User: A single tyrosine sits in a loop at the binding site of my target, a NIL domain-containing protein from an unclassified Sphingopyxis. How does my antibody Fv meet it?

Target: MTRQFRIVAYPDPQTLPRIIGVFAQRSLIPATLAARLCDGMVQIEVGFDDLDPATAAIVTAKLHEAVLVASARCDVIENAEDGCGAPATPTAAAA

Starting Fv: VH: QVQLQQSGAELVRPGTSVKVSCKASGYSFSLFDMEWIKQRPGQGLEWIGVIRLAADTINYNEKFRVKATLTADKSSSTAYMQLSSLTSDDSAVYFCARVGFNYWGQGTLVTVSA VL: DIVMTQAAPSVPVTPGESVSISCRSSKSLEDDDGDTMLFWFLQRPGQSPQVLIYRVSYRSSGVPDRFSGSGSGTAFTLRISRVEAEDVGVYYCMQLNKKSGTFGSGTRLEIK

The predicted pose of the binder on its target:
């Protein structure tokens, strides 16, 4: 079962280090990490293959406390790959 | 293209309620919190509160905790603000803005008149 | 609660010159990590507000580099160099923490 954190943050040189630090402080190693500057905000996705629900809730709450984080949520994704699988291909948007 | 489209102007009587809508498009509605702001005619801006769509929580400016109720319908990508027990002090333009404040609705004028 | 004070209700300026707009908070705006979420907005007549600056000094996308923010603690400044006619409007500072937000009273920029 894959969990994905989806984070909206302010563009700042410290944004990515601060966000990654939340995971590092809990000795968590992301399976995937992507960040994109879009519409004046940074959208960040951090994926885990086997993260337990209690830890996911704690991390989500910690992310919410950070000033540089505007919003954060954690979703369960049913189409997960085994950790070192091929990167997910974006699904074409329905027209 | 991110857009926030607010409902139209309201002319209402004192003591009643009004509900302002803010329809979002062009982005993932449930990932971005929505802020609400009041501006009385010729006056400055007041922060009403935020509905945190990502966390499913709400924070109010204490001044507005009884006056305003923030809700949202994720299936229609629409945020709402209801104002209760209206008085002339509630006559204002009300804005929604996406967290980060890069995108604002056009404003909704509420006029409370006997 | 945090009070945001803009001491000048208006500031006159000649086109092409520079101006500074001040904002003070009743408490330090730094969080536990040393971060400060202080915004500057412009509202032109008849328009919705637009963000100019976030996090004290960072320009929002599309904002010209003649706008700059500075400050720390309880004292903050928006500087506008080479003022243009389109800069006319009311400038607001705002603090936003995880509990609440507070706008300053606004400073109107007037072209002379």
């Amino acid at each position: 079962m894959t969990r994905q954190f989806r984070i909206v943050a302010y563009p700042d040189p410290q944004t990515l280090p601060r966000i990654i630090g939340v995971f590092a402080q809990r000795s968590l190693i992301p399976a995937t990490l992507a960040a994109r500057l879009c519409d004046g905000m940074v959208q960040i996705e951090v994926g885990f293959d086997d993260l337990d629900p209690a830890t996911a809730a704690i991390v989500t709450a910690k992310l919410h406390e950070a000033v540089l984080v505007a919003s954060a949520r954690c979703d369960v994704i049913e189409n997960a790959e085994d950790g070192c699988g091929a990167p997910a291909t974006p699904t074409a948007a329905a027209a | 293209q991110v857009q926030l489209q607010q409902s139209g102007a309201e002319l209402v009587r004192p003591g009643t309620s009004v509900k302002v809508s803010c329809k979002a498009s062009g982005y993932s509605f449930s990932l971005f919190d929505m802020e609400w702001i009041k501006q009385r005619p010729g006056q400055g801006l007041e922060w009403i509160g935020v509905i945190r769509l990502a966390a499913d929580t709400i924070n109010y400016n204490e001044k507005f905790r009884v006056k305003a109720t923030l809700t949202a319908d994720k299936s229609s990508s629409t945020a709402y603000m209801q104002l209760s027990s209206l008085t002339s002090d509630d006559s204002a333009v009300y804005f929604c803005a996406r967290v980060g404040f890069n995108y604002w609705g056009q404003g909704t004028l509420v006029t409370v008149s006997a | 609660d945090i009070v945001m004070t803009q001491a000048a209700p208006s500031v006159p300026v000649t086109p092409g010159e520079s101006v500074s707009i001040s904002c003070r908070s009743s408490k330090s705006l730094e969080d536990d990590d040393g971060d400060t979420m202080l915004f500057w907005f412009l509202q032109r007549p008849g328009q919705s507000p637009q963000v100019l600056i976030y996090r004290v000094s960072y320009r929002s996308s599309g904002v010209p580099d003649r706008f700059s923010g500075s400050g720390s603690g309880t004292a903050f400044t928006l500087r506008i160099s080479r003022v243009e006619a389109e800069d006319v409007g009311v400038y607001y500072c705002m603090q936003l923490n995880k509990k609440s937000g507070t706008f300053g009273s606004g400073t109107r920029l007037e072209i002379k």

Reply: That tyrosine, Y10, lies against light M37, F39 and Y54. Nearby, light R55 pairs with target D12, while heavy L31 and F32 cover target V8 on a strand. Numbering runs sequentially along each chain. No binder here has been made or tested, so all structures and binding effects are predictions.

User: With the starting Fv as the baseline, is heavy Y103E an improvement or a regression?

Reply: Neither; it is predicted to perform on par. The tyrosine in CDR-H3 rests against target D39, whereas glutamate finds no lasting partner. That ring contact appears dispensable here. The baseline stays.

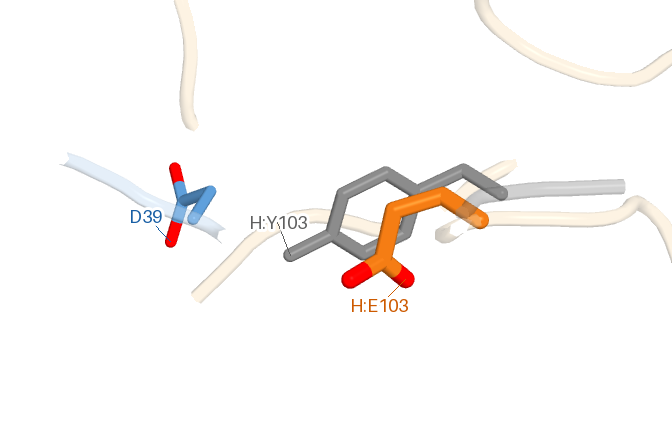
Heavy Y103E beside target D39, with the old side chain gray, the new one orange and target residues blue. These views use one predicted model apiece and draw its polar contacts as dashes; the text goes by what most predictions agree on, which may be fewer bonds.

User: Should I expect heavy D33N to boost binding?

Reply: Yes, a boost is predicted. The aspartate in CDR-H1 only grazes target A70 and S71, but asparagine hydrogen-bonds to the A70 backbone. Its amide can donate to a backbone carbonyl, which a charged aspartate cannot, and that probably explains the gain. Target R73 also loses its contact with heavy L31 and its like-charged neighbor, heavy K74. This variant becomes the baseline.

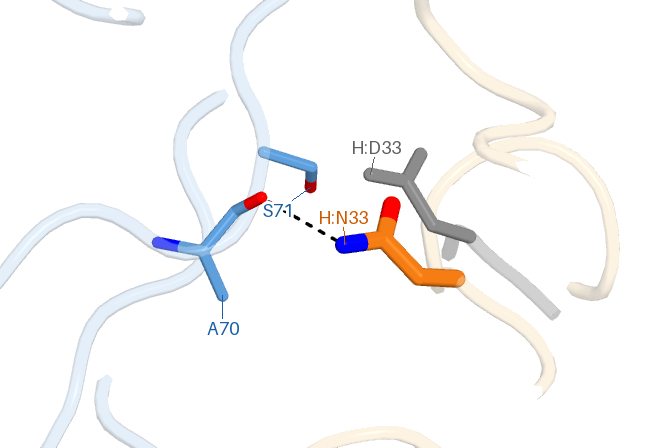
Heavy D33N with target A70 and S71.

User: Quick check on heavy N33A with light Y58G: gain, loss, or wash?

Reply: A large predicted loss. Alanine cannot keep the hydrogen bond to target A70. In CDR-L2, glycine gives up the tyrosine's hydrogen bond to target D12 and its contact with P13. Either loss could be responsible, and neither mutation is kept.

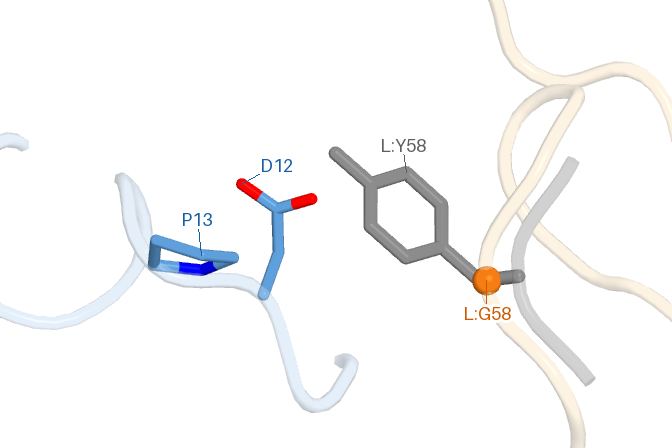
Light Y58G with target D12 and P13.

User: Does heavy N33M/G100S leave binding intact, or change it?

Reply: It is predicted to change it, much for the worse. In the baseline, heavy N33 bonds to target A70, and heavy G100 in CDR-H3 skims target Y10 and M41. The variant has no reliable modelled position on the target, so its contacts cannot be read. Losing the amide or crowding the glycine's space might be to blame.

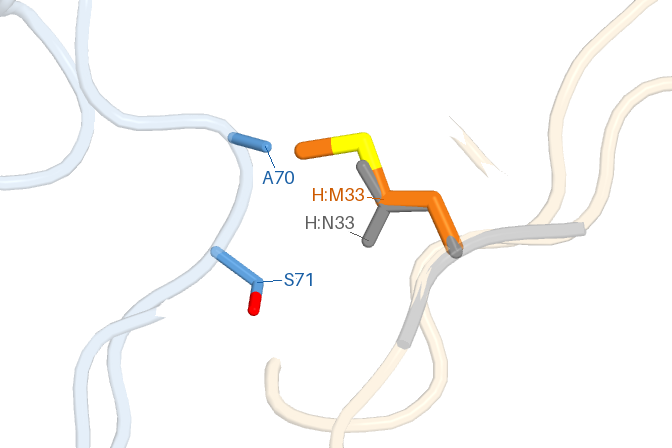
Heavy N33M near target A70 and S71, with the variant laid onto the earlier design's pose.

User: Is heavy A54G with light F39V/Y58M an improvement or a regression?

Reply: A large regression in predicted binding. Glycine in CDR-H2 loosens the contact with target R73. Valine in CDR-L1 no longer reaches target Y10, and methionine only brushes target P11, D12 and P13, without the tyrosine's hydrogen bond. Light D31 gains a bond to the target V67 backbone, while light K98 loses one to A66. The thinner packing probably hurts, though no single mutation can be blamed.

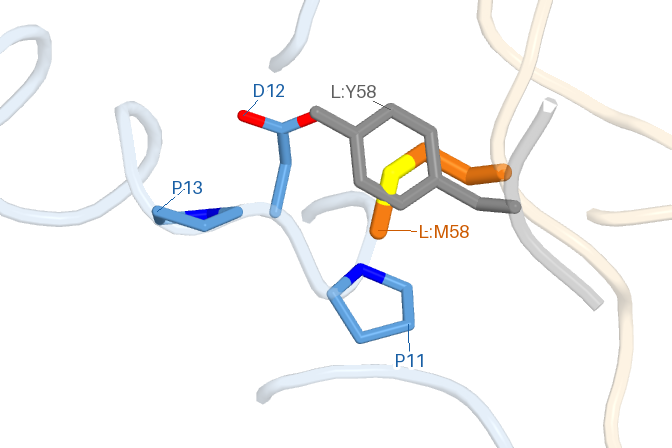
Light Y58M with target P11, D12 and P13.

User: Should I expect heavy V99L to boost binding?

Reply: No, expect a steep decline. The valine in CDR-H3 sits against target M41 and A70; leucine keeps A70 but trades M41 for V8. Heavy F32 also loses target M41, and a hydrogen bond to the target D39 backbone passes from heavy R98 to heavy N102. Both side chains are hydrophobic, so shape is the likely issue, with the longer leucine displacing its neighbors.

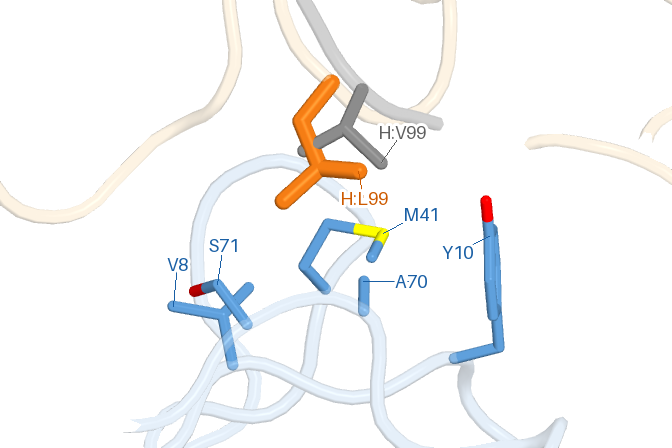
Heavy V99L among target V8, Y10, M41, A70 and S71.

User: Heavy L31I with light Y54F/K98L: gain, loss, or wash?

Reply: A large loss is predicted. Isoleucine keeps the leucine's contacts with target R6, V8 and S71. Phenylalanine at framework position 54 still meets target P11, but lacks the hydroxyl that bonded to its backbone. In CDR-L3, leucine touches target E65 but forfeits the lysine's hydrogen bonds to the backbone of target H64, A66 and V69, where a helix ends. Heavy S30 also loses a bond to target R73. The missing polar contacts are plausible causes, though none is isolated.

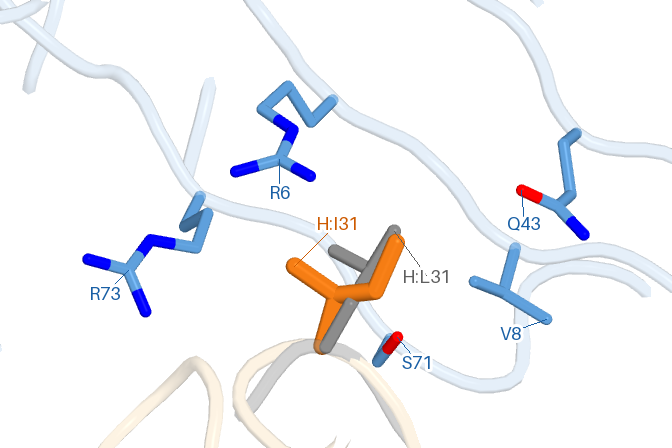
Heavy L31I with target R6, V8, Q43, S71 and R73.

User: Would light D35I/Y58R leave binding intact, or change it?

Reply: Change it, for the better, according to the prediction. Isoleucine in CDR-L1 gives up a salt bridge to target R18 but lies against that residue, keeps V67 and adds L68, a largely greasy patch. Arginine turns the hydrogen bond with target D12 into a salt bridge and still meets P13. Light D33 gains a backbone hydrogen bond with target R18, while heavy F32 loses target M41 and light M37 loses target V67. Either mutation could drive the gain, and both enter the baseline.

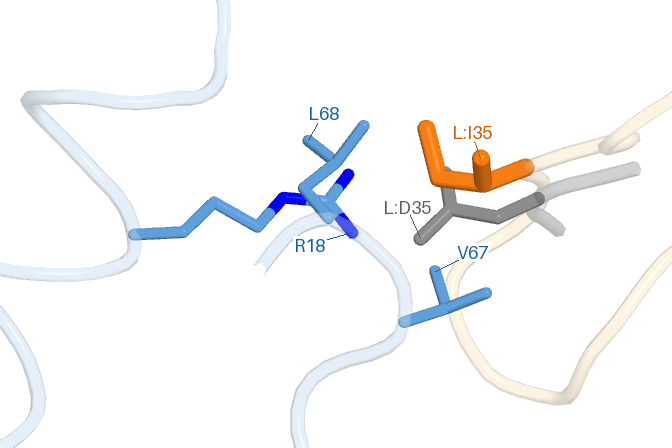
Light D35I with target R18, V67 and L68.

User: Is heavy S28D/F32Y/N102H an improvement or a regression?

Reply: A predicted improvement. In CDR-H1, aspartate forms a salt bridge with target R6, which serine hardly reached. Tyrosine preserves the ring's contacts with target V8 and Q43 and adds a hydrogen bond to Q43. In CDR-H3, histidine settles against target G40, where asparagine only skimmed D39 and G40. Adding polar partners while keeping the packing seems to help, but the credit cannot be divided. All three carry forward.

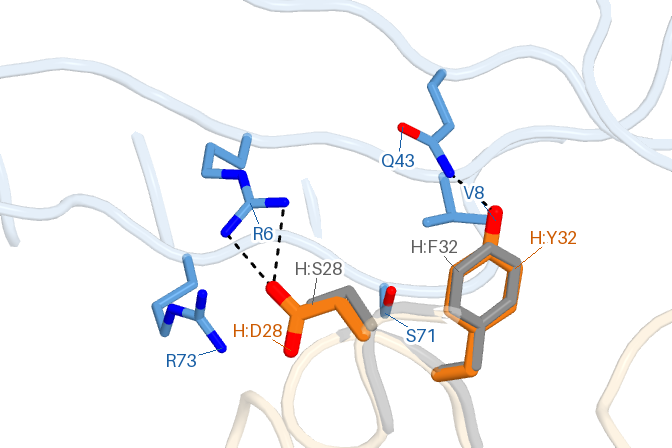
Heavy F32Y and S28D with target R6, V8, Q43, S71 and R73.

User: Should I expect light D33E/K99E to boost binding?

Reply: No, expect essentially no change. Glutamate at 33 in CDR-L1 keeps the aspartate's salt bridge to target R18 and adds a backbone hydrogen bond with it. Position 99 in CDR-L3 has no persistent target contact with either charge. The baseline stands.

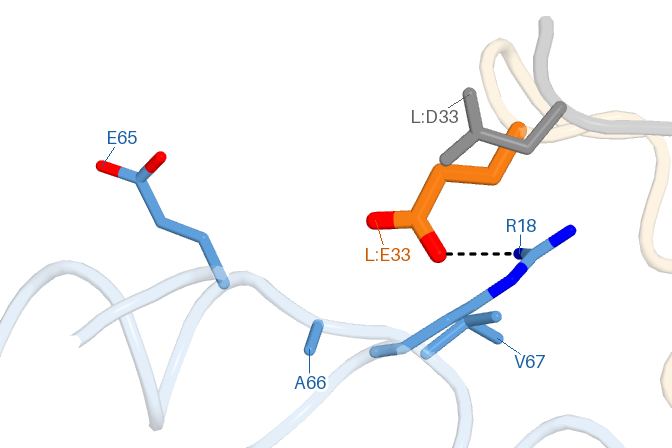
Light D33E with target R18, E65, A66 and V67.

User: Heavy R98L: gain, loss, or wash?

Reply: A large predicted loss. This arginine at the base of CDR-H3 only grazes target C38 and D39. Leucine makes no lasting contact, and heavy V99 loses target A70. Such slight direct contacts do not explain the size of the drop; the arginine may help hold the loop in shape.

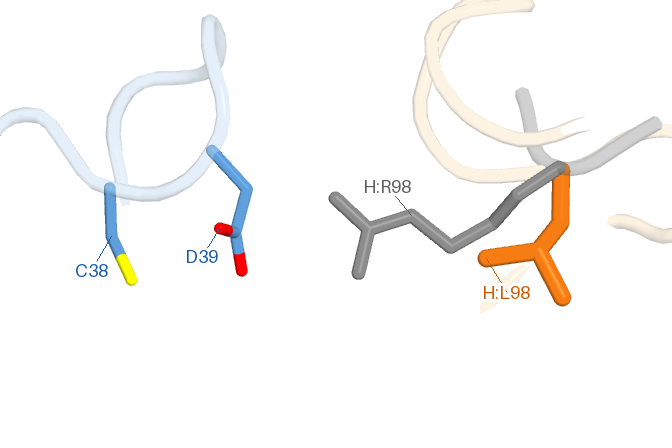
Heavy R98L near target C38 and D39.

User: Does heavy D28Q/A54I/G100W leave binding intact, or change it?

Reply: Predicted binding becomes far worse. Glutamine loses the salt bridge to target R6. Isoleucine reaches target V8, A72 and R73, and tryptophan covers target Y10, P11 and M41, where the small residues made only glancing contact. But heavy S30 loses its bonds to target R73, heavy L31 leaves target R6, and heavy Y32 picks up target C38 and D39. The added bulk may push CDR-H1 out of place, although the lost charge could matter too.

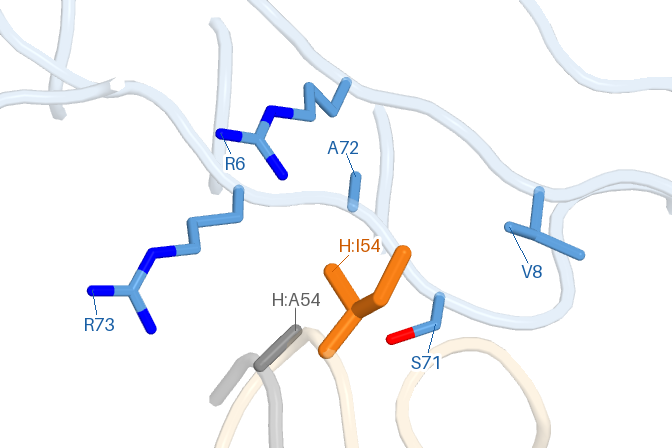
Heavy A54I with target R6, V8, S71, A72 and R73.

User: Is heavy A54Q/Y103T an improvement or a regression?

Reply: A regression, by prediction. Where alanine hardly met the target, glutamine hydrogen-bonds to S71 and the R6 backbone and lies against A72 and R73. Threonine drops the tyrosine's packing and hydrogen bond with target D39. Replacing heavy Y103 was tolerated earlier, which casts suspicion on the glutamine, but that involved another substitution and another baseline. The cause remains open.

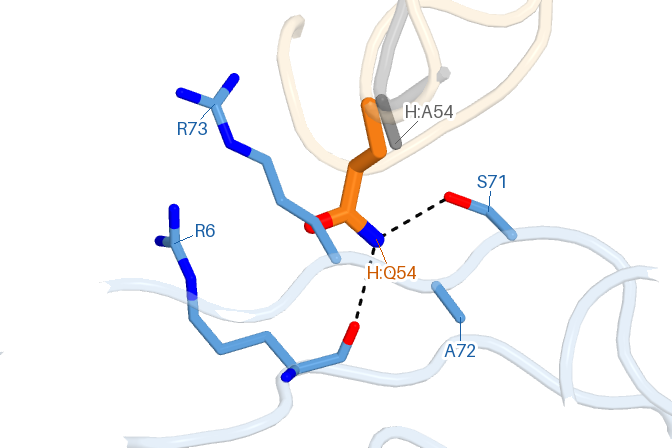
Heavy A54Q with target R6, S71, A72 and R73.

User: Should I expect light D32S/D33E/K99E to boost binding?

Reply: No, expect about the same binding. Glutamate at 33 again holds target R18 by a salt bridge and a backbone hydrogen bond. Positions 32 and 99 have no stable hold on the target before or after, which probably explains why their charges matter little. The baseline is unchanged.

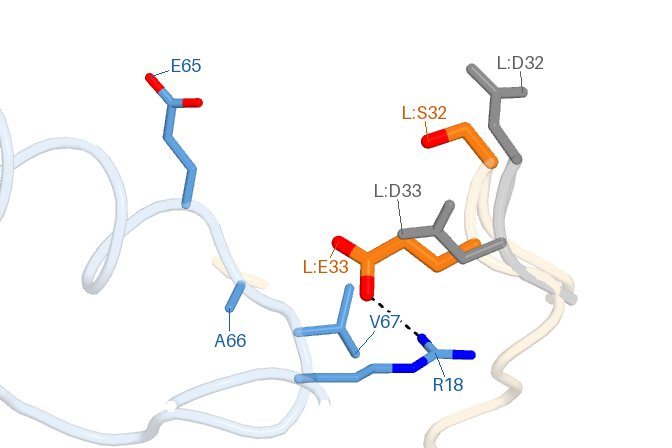
Light D33E and D32S near target R18, E65, A66 and V67.

User: Light D32S/D33E/S57D: gain, loss, or wash?

Reply: A predicted wash. The salt bridge to target R18 persists, and neither position 32 nor position 57 in CDR-L2 engages the target. Heavy A55 picks up target H64 and light K98 picks up target V67, without evident benefit. Either acid seems to serve at light 33, and the baseline keeps aspartate.

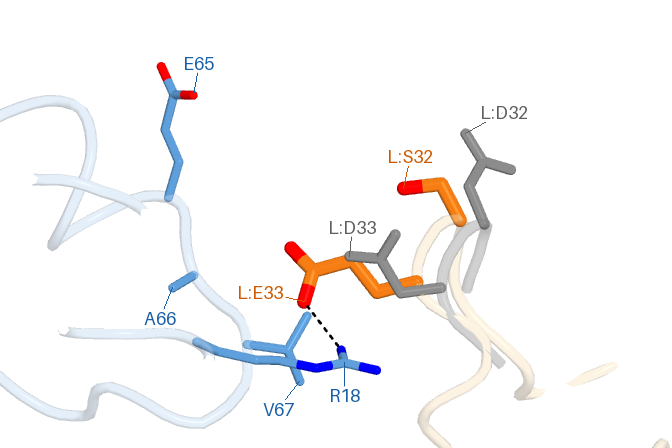
Light D33E and D32S, with target R18, E65, A66 and V67 drawn.

User: Would heavy L31F with light Y54W/R58V leave binding intact, or change it?

Reply: Change it, with a large predicted drop. Phenylalanine extends the leucine's contacts to target I7, A72 and R73, while heavy S30 loses its backbone bond with R73. Tryptophan spreads onto target D12 and L68 but loses the hydrogen bond to the P11 backbone. Valine abandons the D12 salt bridge and the P13 contact. Broader packing apparently fails to make up for the lost polar contacts.

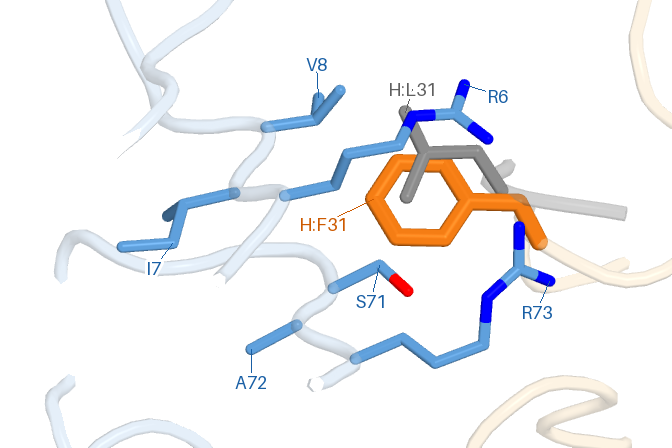
Heavy L31F with target R6, I7, V8, S71, A72 and R73.

User: Is heavy S30Y with light R58Y an improvement or a regression?

Reply: A predicted regression. In CDR-H1, tyrosine leans on target R73 in place of the serine's hydrogen bonds. Light Y58 keeps target P13 but loses the salt bridge to D12. New contacts from heavy L31 to target R73 and heavy A55 to target H64 do not appear to compensate. The result fits a preference for arginine at light 58, without isolating it.

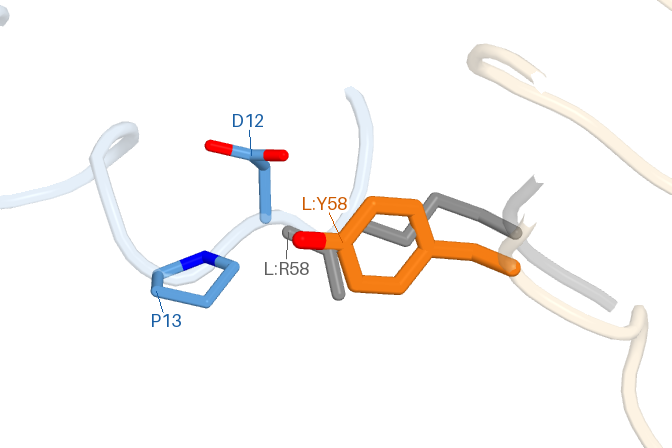
Light R58Y with target D12 and P13.

User: Which design comes out best overall?

Reply: The one combining heavy S28D/F32Y/D33N/N102H with light D35I/Y58R. It is predicted to bind far better than the starting Fv, and its interface is modelled with confidence.

Final Fv: VH: QVQLQQSGAELVRPGTSVKVSCKASGYDFSLYNMEWIKQRPGQGLEWIGVIRLAADTINYNEKFRVKATLTADKSSSTAYMQLSSLTSDDSAVYFCARVGFHYWGQGTLVTVSA VL: DIVMTQAAPSVPVTPGESVSISCRSSKSLEDDDGITMLFWFLQRPGQSPQVLIYRVSRRSSGVPDRFSGSGSGTAFTLRISRVEAEDVGVYYCMQLNKKSGTFGSGTRLEIK

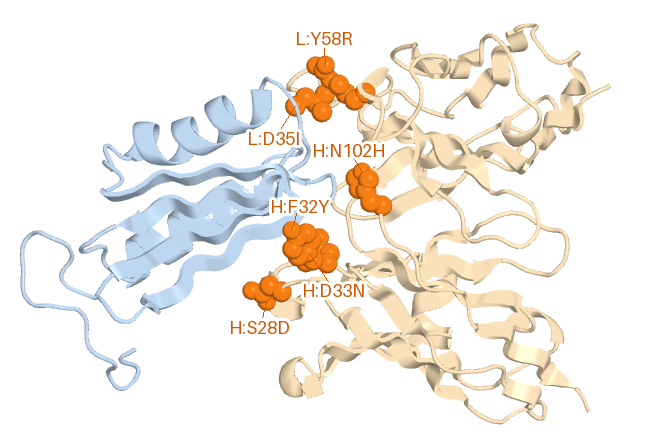
The final complex, with the target pale blue, the binder pale orange and side chains that differ from the start as orange spheres.

User: So what does this target want from a binder?

Reply: The predictions favor snug packing surrounded by well-placed polar groups. The clearest single-mutation evidence is on the heavy chain: asparagine at 33 for the target A70 backbone, compact valine at 99, and arginine at 98, perhaps as loop support.

Other preferences rest on combined mutations. Along the target's strands, they favor an acid at heavy 28 for R6, serine at heavy 30 for R73, leucine at heavy 31 over V8, and tyrosine at heavy 32 for Q43. Heavy H102 covers target G40.

On the light chain, they favor aromatic F39 and Y54 around target Y10, with the Y54 hydroxyl bonding to the target P11 backbone. Arginines at 55 and 58 pair with target D12, an acid at 33 meets target R18, and hydrophobic I35 covers target V67 and L68. Light K98 supplies donors to the target backbone at H64, A66 and V69.

Avoid lengthening heavy V99, and be wary of bulk at heavy 54 and 100 or of trading hydrogen bonds and salt bridges for more contact area. The charge changes tried at light 32, 57 and 99 bring no predicted benefit.